Biochemist: The target is a DUF306 domain-containing protein, with this sequence: MTCLLVTAAMLCGCTTHAARDPAAAPAATSPEQSTPSNLEGTDWRFVDVAGTPVPAGVTATLHLRHGRASGKAGCNGYGASWEMSTDGRIRFGATMSTKMACLAPAGAMQVEHGVFEALRDATAVRRDGTSLVLLDAAGKPLAKLVAGDAP

The starting minibinder is: QRIYRLYGILQRIQNYYFRRFQQTDDPREQRRIRQEAQRELRGKQRELRREVERLRREGDDPELYRIFKRALDEHPPNIEVVN

Modelled complex:
Amino acid sequence: MTCLLVTAAMLCGCTTHAARDPAAAPAATSPEQSTPSNLEGTDWRFVDVAGTPVPAGVTATLHLRHGRASGKAGCNGYGASWEMSTDGRIRFGATMSTKMACLAPAGAMQVEHGVFEALRDATAVRRDGTSLVLLDAAGKPLAKLVAGDAP
Amino acid sequence: QRIYRLYGILQRIQNYYFRRFQQTDDPREQRRIRQEAQRELRGKQRELRREVERLRREGDDPELYRIFKRALDEHPPNIEVVN
Repeated sequence: MTCLLVTAAMLCGCTTHAARDPAAAPAATSPEQSTPSNLEGTDWRFVDVAGTPVPAGVTATLHLRHGRASGKAGCNGYGASWEMSTDGRIRFGATMSTKMACLAPAGAMQVEHGVFEALRDATAVRRDGTSLVLLDAAGKPLAKLVAGDAP
Repeated sequence: QRIYRLYGILQRIQNYYFRRFQQTDDPREQRRIRQEAQRELRGKQRELRREVERLRREGDDPELYRIFKRALDEHPPNIEVVN
């Protein structure tokens, strides 16, 4: 006990702490190499599906959190898994949804159909700040979205 | 008027079960919630279909009959895989 204290080496290198040079700092959380680039925790609104603008009054959204995609597609809600590969491709899993006819507003069911087709066919994304485009394997736009702020 | 109220009730039942479905990641619980939802939706849907048939028989509003008949036949309420 006293010898360690006397080693005045304590002022010094602290190597003496001893022996404790624990292998790993607990802060060894590696940088995310496979973290989806900038889509985790984001919220989006669909503004175009299948080449058609989303009509006023129709709500369609996409929320991406912890491997889950969710939102509204017209009058129905939906959920699916999602992931991005290290090369930036995206994939959505099987989509679960409520299914009832949207009696109003006009165009809501067409938007719903376009959203589900976009989730089914998407293989890539293009992001430009507050804009997002879902693309199929041929690079064709399936949907255009804007960040969740609705002016 | 009664038919719109019944449709709204059906919608609320569906939305209630979907919220419960989304609150769990356990596949067994998800399956149980879907089965329970299906039972309740079928029950209320039968009531709504009786109202649709009443509209047909009375003939007072053929457009309303067509709207609801089509909605129920083509989009029966459920929670399901869509792709």

Structural biologist: All the structures and binding effects here are computed predictions, with nothing measured at the bench.

Biochemist: With the starting design as the reference, what does L10F do?

Structural biologist: Binder Leu10, in the first helix, rests against target Met100. The mutant ranks far lower, and no reliable bound arrangement emerges. Perhaps the ring is too bulky there, but there are no contacts to confirm that.

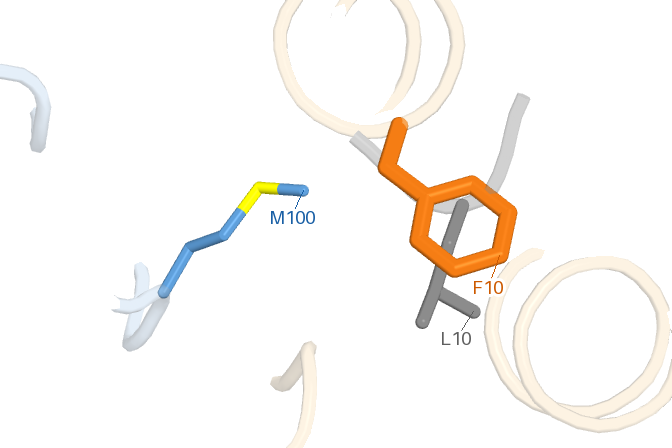
L10F beside target Met100, with the old side chain gray, the new one orange and the target residue blue. Throughout, dashed lines are the polar contacts of just the one model drawn; the text counts only contacts that most of the models share.

Biochemist: What about V82Y?

Structural biologist: Val82, in the binder's tail, pairs its backbone with target Thr95 and touches Thr95, Ser97, Lys99 and Phe116. This mutant is expected to be a weaker binder. Tyrosine keeps the pairing but loses Ser97, although binder Ile79 now reaches target Met96. The site may prefer a compact side chain.

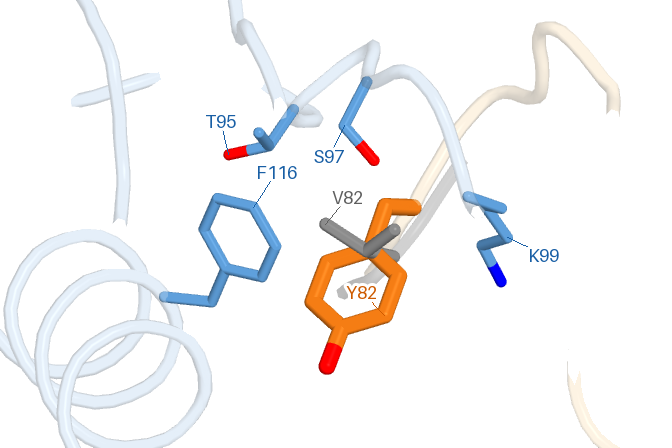
V82Y with target Thr95, Ser97, Lys99 and Phe116.

Biochemist: And P76F?

Structural biologist: Pro76, in the loop before the binder's strand, only grazes target Lys99. With phenylalanine the design ranks much lower and cannot be placed on the target with confidence. Proline's rigidity may help position the strand.

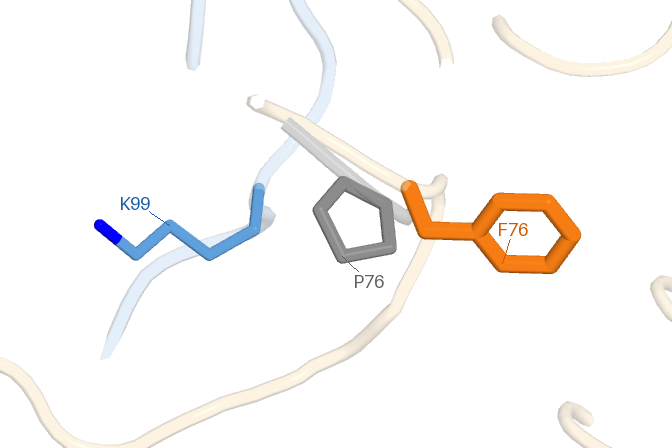
P76F near target Lys99.

Biochemist: How does Q11R fare?

Structural biologist: Gln11, in the binder's first helix, lies against target Met100. The mutant ranks higher and becomes the reference. Arginine keeps that contact, and binder Ile67 gains one with target Leu103. The longer side chain may cover the methionine better, though the contacts leave the reason open.

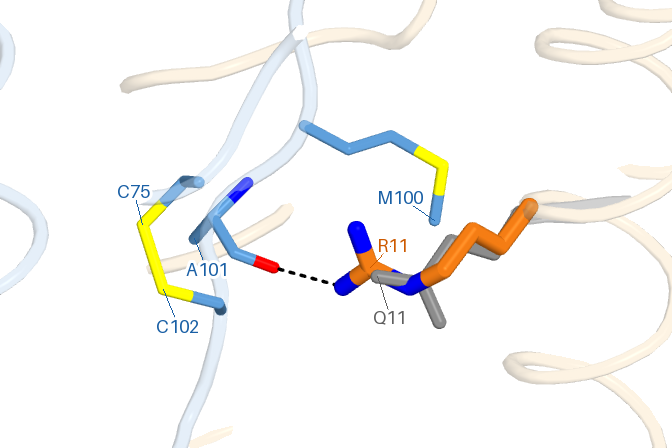
Q11R with target Cys75, Met100, Ala101 and Cys102.

Biochemist: What happens with F21Y?

Structural biologist: Binder Phe21, farther along that helix, touches target Met96. The ranking is essentially unchanged, so phenylalanine stays. Tyrosine meets the same methionine, and its hydroxyl appears to add nothing.

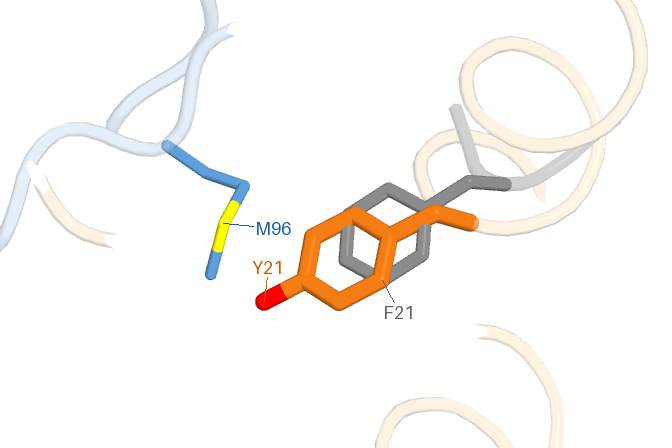
F21Y beside target Met96.

Biochemist: And the replacement V81P?

Structural biologist: Val81, in the binder's strand, also contacts target Met96. This mutant is expected to be a stronger binder and is the new reference. Proline retains Met96, while binder Val82 loses target Ser97, and binder Asn83 loses its hydrogen bond to target Phe116 and its contact with Arg120. Those losses don't explain a gain, but proline may hold the backbone in a shape suited to binding.

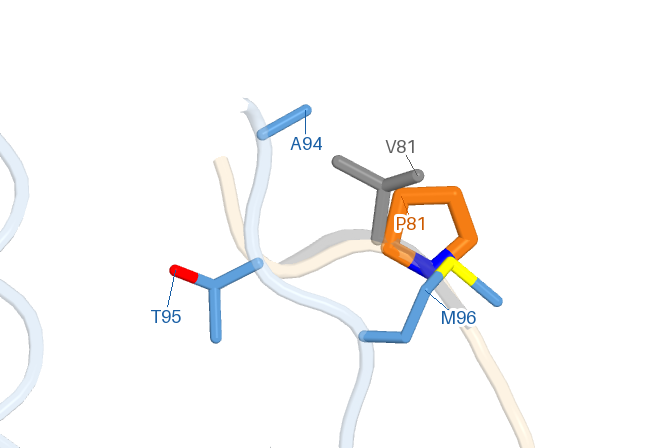
V81P with target Ala94, Thr95 and Met96.

Biochemist: What does Q22Y/T24R do?

Structural biologist: Gln22, in the binder's first helix, hydrogen-bonds to the backbone of target Tyr78 and, through its own backbone, to target Arg68. Binder Thr24, in the following loop, just brushes Arg68. The pair ranks lower and is dropped. Tyr22 keeps the Arg68 bond, lies against target Arg68, Ser70 and Gly79, and bonds to the backbone of Ala69 instead of Tyr78. Arg24 finds no lasting partner. Losing the Tyr78 bond or adding positive charge near Arg68 could hurt, but the two replacements can't be separated.

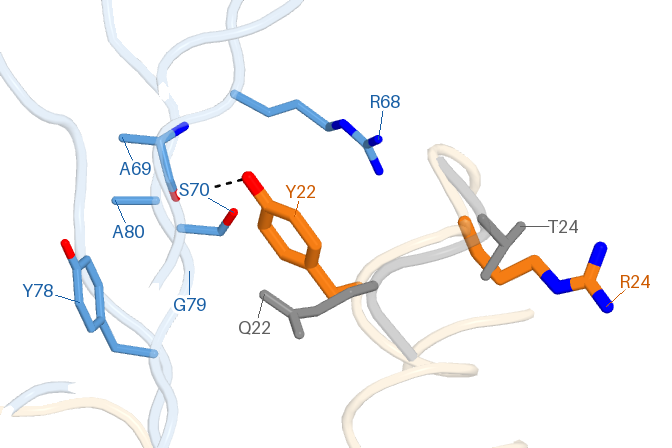
Q22Y/T24R with target Arg68, Ala69, Ser70, Tyr78 and Gly79.

Biochemist: How about H75V/E80G?

Structural biologist: Binder His75, in the loop before the strand, touches target Met100, Ala101 and Met109. Binder Glu80, in the strand, pairs with the backbone of target Ser97 and leans on Lys99. The mutant ranks higher, and both replacements enter the reference. Val75 trades Met109 for Lys99, and Gly80 keeps only the backbone pairing. Elsewhere in the binder, Arg11 gains a hydrogen bond to target Asn76, Ile79 meets target Thr98, and the Pro81 backbone bonds to target Lys99. Removing the glutamate may make room for that bond, though this mutant alone can't assign credit.

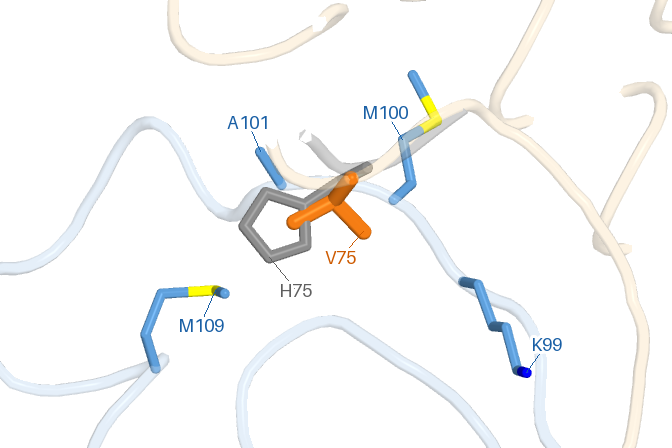
H75V with target Lys99, Met100, Ala101 and Met109.

Biochemist: What comes of E36Q?

Structural biologist: Glu36, in the binder's second helix, has no persistent contact with the target. The mutant ranks level with the reference and isn't kept. Glutamine makes no steady contact either, so this charge probably matters little.

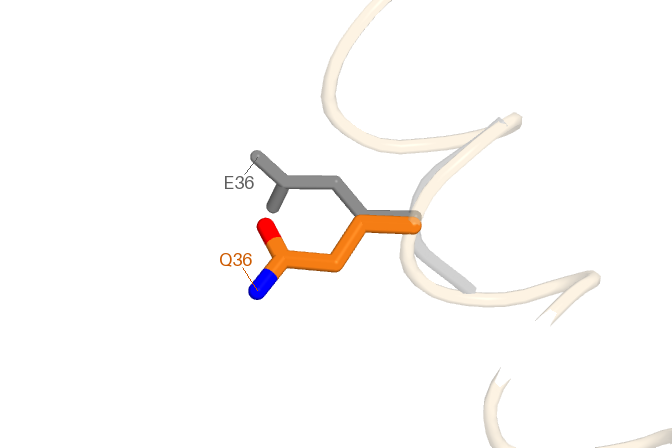
E36Q, with no target residue near enough to draw.

Biochemist: And V75H, which restores the histidine?

Structural biologist: Binder Val75 sits against target Lys99, Met100 and Ala101. Predicted binding is about the same, so valine remains. Histidine touches Ala101 and Met109, while binder Arg11 loses its hydrogen bonds to target Asn76 and the Cys75 backbone. Those bonds therefore seem dispensable, and since Gly80 is still present, E80G probably supplies the gain in H75V/E80G.

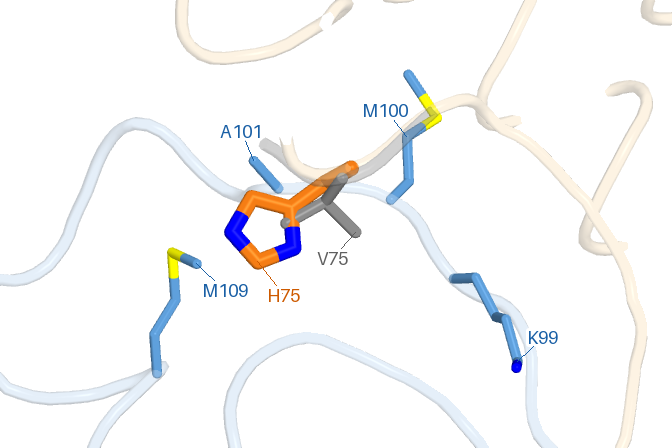
V75H with target Lys99, Met100, Ala101 and Met109.

Biochemist: What does N78R change?

Structural biologist: Asn78, in the binder's strand, pairs backbone to backbone with target Lys99. The ranking hardly moves, and the reference stands. Arginine preserves the pairing and lies along the lysine, where added contact may offset repulsion between their positive charges.

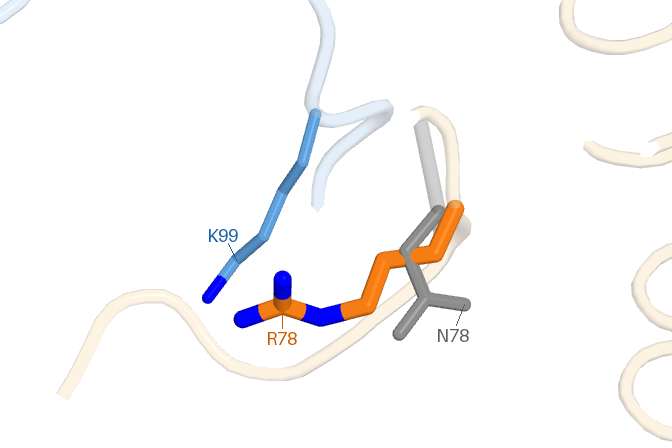
N78R beside target Lys99.

Biochemist: And G80K?

Structural biologist: Binder Gly80 shares a backbone hydrogen bond with target Ser97. A weaker binder is expected with lysine, so glycine stays. Lys80 keeps that bond and presses on target Lys99, which loses its bond to binder Pro81. That bond is also missing with glutamate, of opposite charge, so crowding is a likelier cause than charge alone.

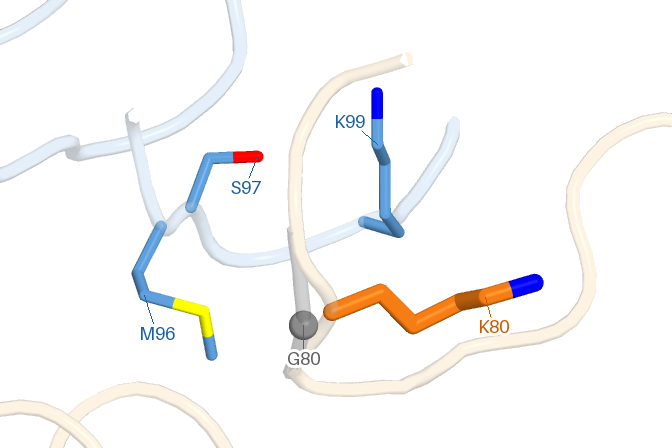
G80K with target Met96, Ser97 and Lys99.

Biochemist: How does R34Q compare?

Structural biologist: Arg34 reaches from the binder's second helix to target Met96. The mutant ranks about the same and is set aside. Glutamine scarcely reaches the methionine, suggesting that this contact contributes little.

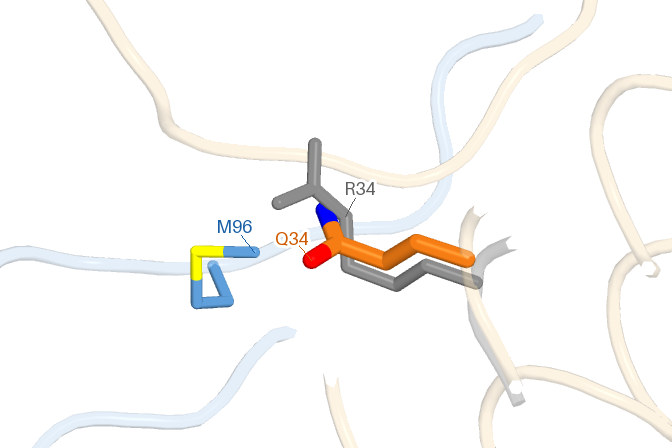
R34Q near target Met96.

Biochemist: What about N78Q?

Structural biologist: Binder Asn78 has its backbone bond to target Lys99. No real change in binding is predicted, and asparagine is retained. Like arginine, glutamine keeps the bond and adds contact with the lysine, so the backbone seems to be what counts.

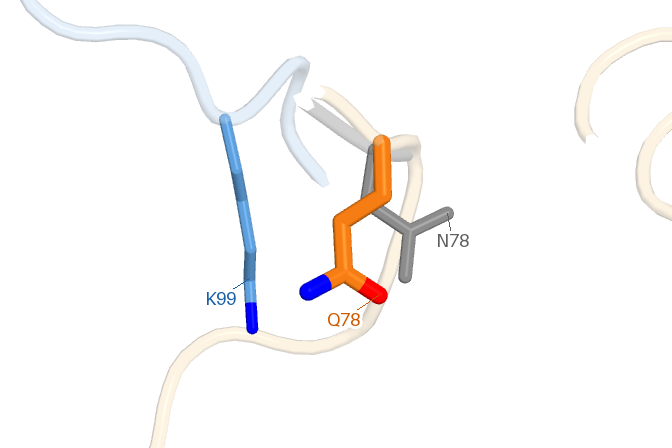
N78Q beside target Lys99.

Biochemist: And V75Y?

Structural biologist: Binder Val75 contacts target Lys99, Met100 and Ala101. Tyrosine ranks alongside valine, leaving the reference as it is. The ring reaches Met109 in place of Lys99, so this position apparently accommodates several sizes.

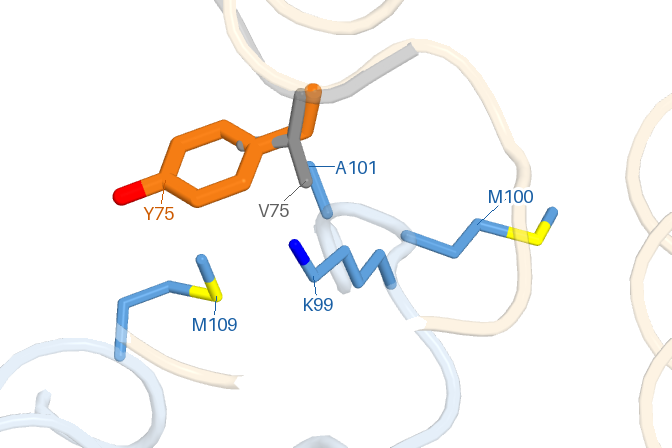
V75Y with target Lys99, Met100, Ala101 and Met109.

Biochemist: What happens with N15D/N78R?

Structural biologist: Asn15, in the binder's first helix, skims target Thr98, and binder Asn78 pairs with target Lys99. The mutant ranks roughly even, and neither replacement is kept. Asp15 still hardly meets Thr98, while Arg78 again keeps the pairing and brings its charge near Lys99. As N78R alone is neutral, N15D probably is too.

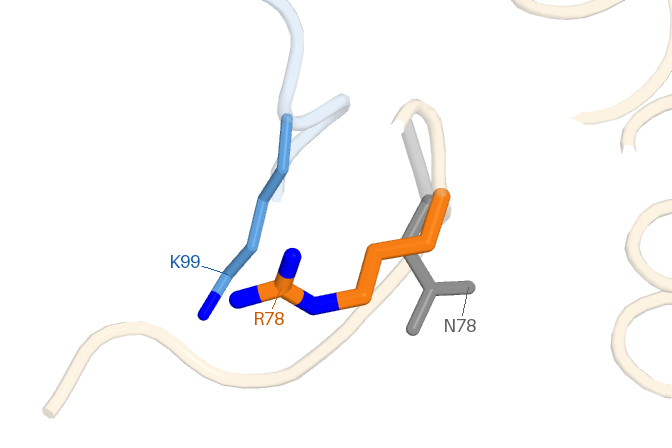
N78R next to target Lys99.

Biochemist: Which design comes out best overall?

Structural biologist: The one carrying Q11R/H75V/E80G/V81P, which has a confidently predicted interface and is expected to be a far stronger binder than the start. Its sequence is: QRIYRLYGILRRIQNYYFRRFQQTDDPREQRRIRQEAQRELRGKQRELRREVERLRREGDDPELYRIFKRALDEVPPNIGPVN

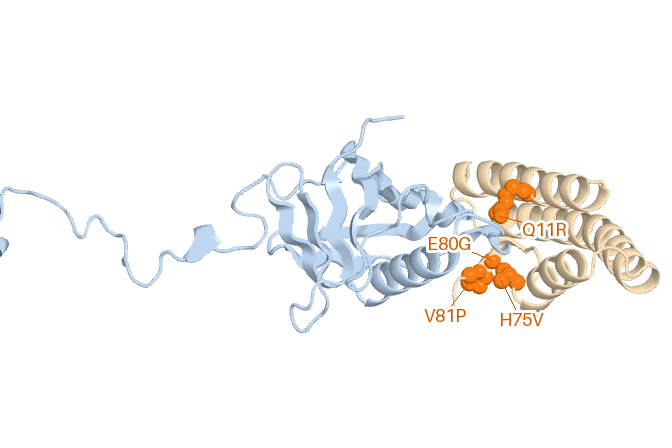
The whole final complex, with the target pale blue, the binder pale orange and side chains that differ from the start as orange spheres.

Biochemist: So what does this target want from a binder?

Structural biologist: The predictions favor a helix and a strand that together grip the target from Thr95 to Leu103, with nonpolar surfaces covering its two methionines. Binder Tyr7, Leu10, Arg11 and Gln14 surround target Met100, with arginine preferred to glutamine at 11. Binder Phe18, an aromatic ring at 21 and Pro81 cover target Met96, while binder Tyr7 and Phe68 meet target Leu103. The polar groups of binder Tyr7, Gln14 and Gln22 bond to the target's backbone. Of these positions, 7, 14, 18 and 68 are never varied, so their roles rest on modelled contacts alone.

Binder positions 78, 80 and 82 pair their backbones with target Lys99, Ser97 and Thr95. Here the predictions favor glycine at 80, proline at 81 and compact valine at 82, while binder positions 15, 34, 36, 75 and 78 tolerate the replacements tried. They disfavor phenylalanine in place of Leu10 or Pro76 most strongly, and also tyrosine at 82, a long charged side chain at 80, and the Q22Y/T24R pair.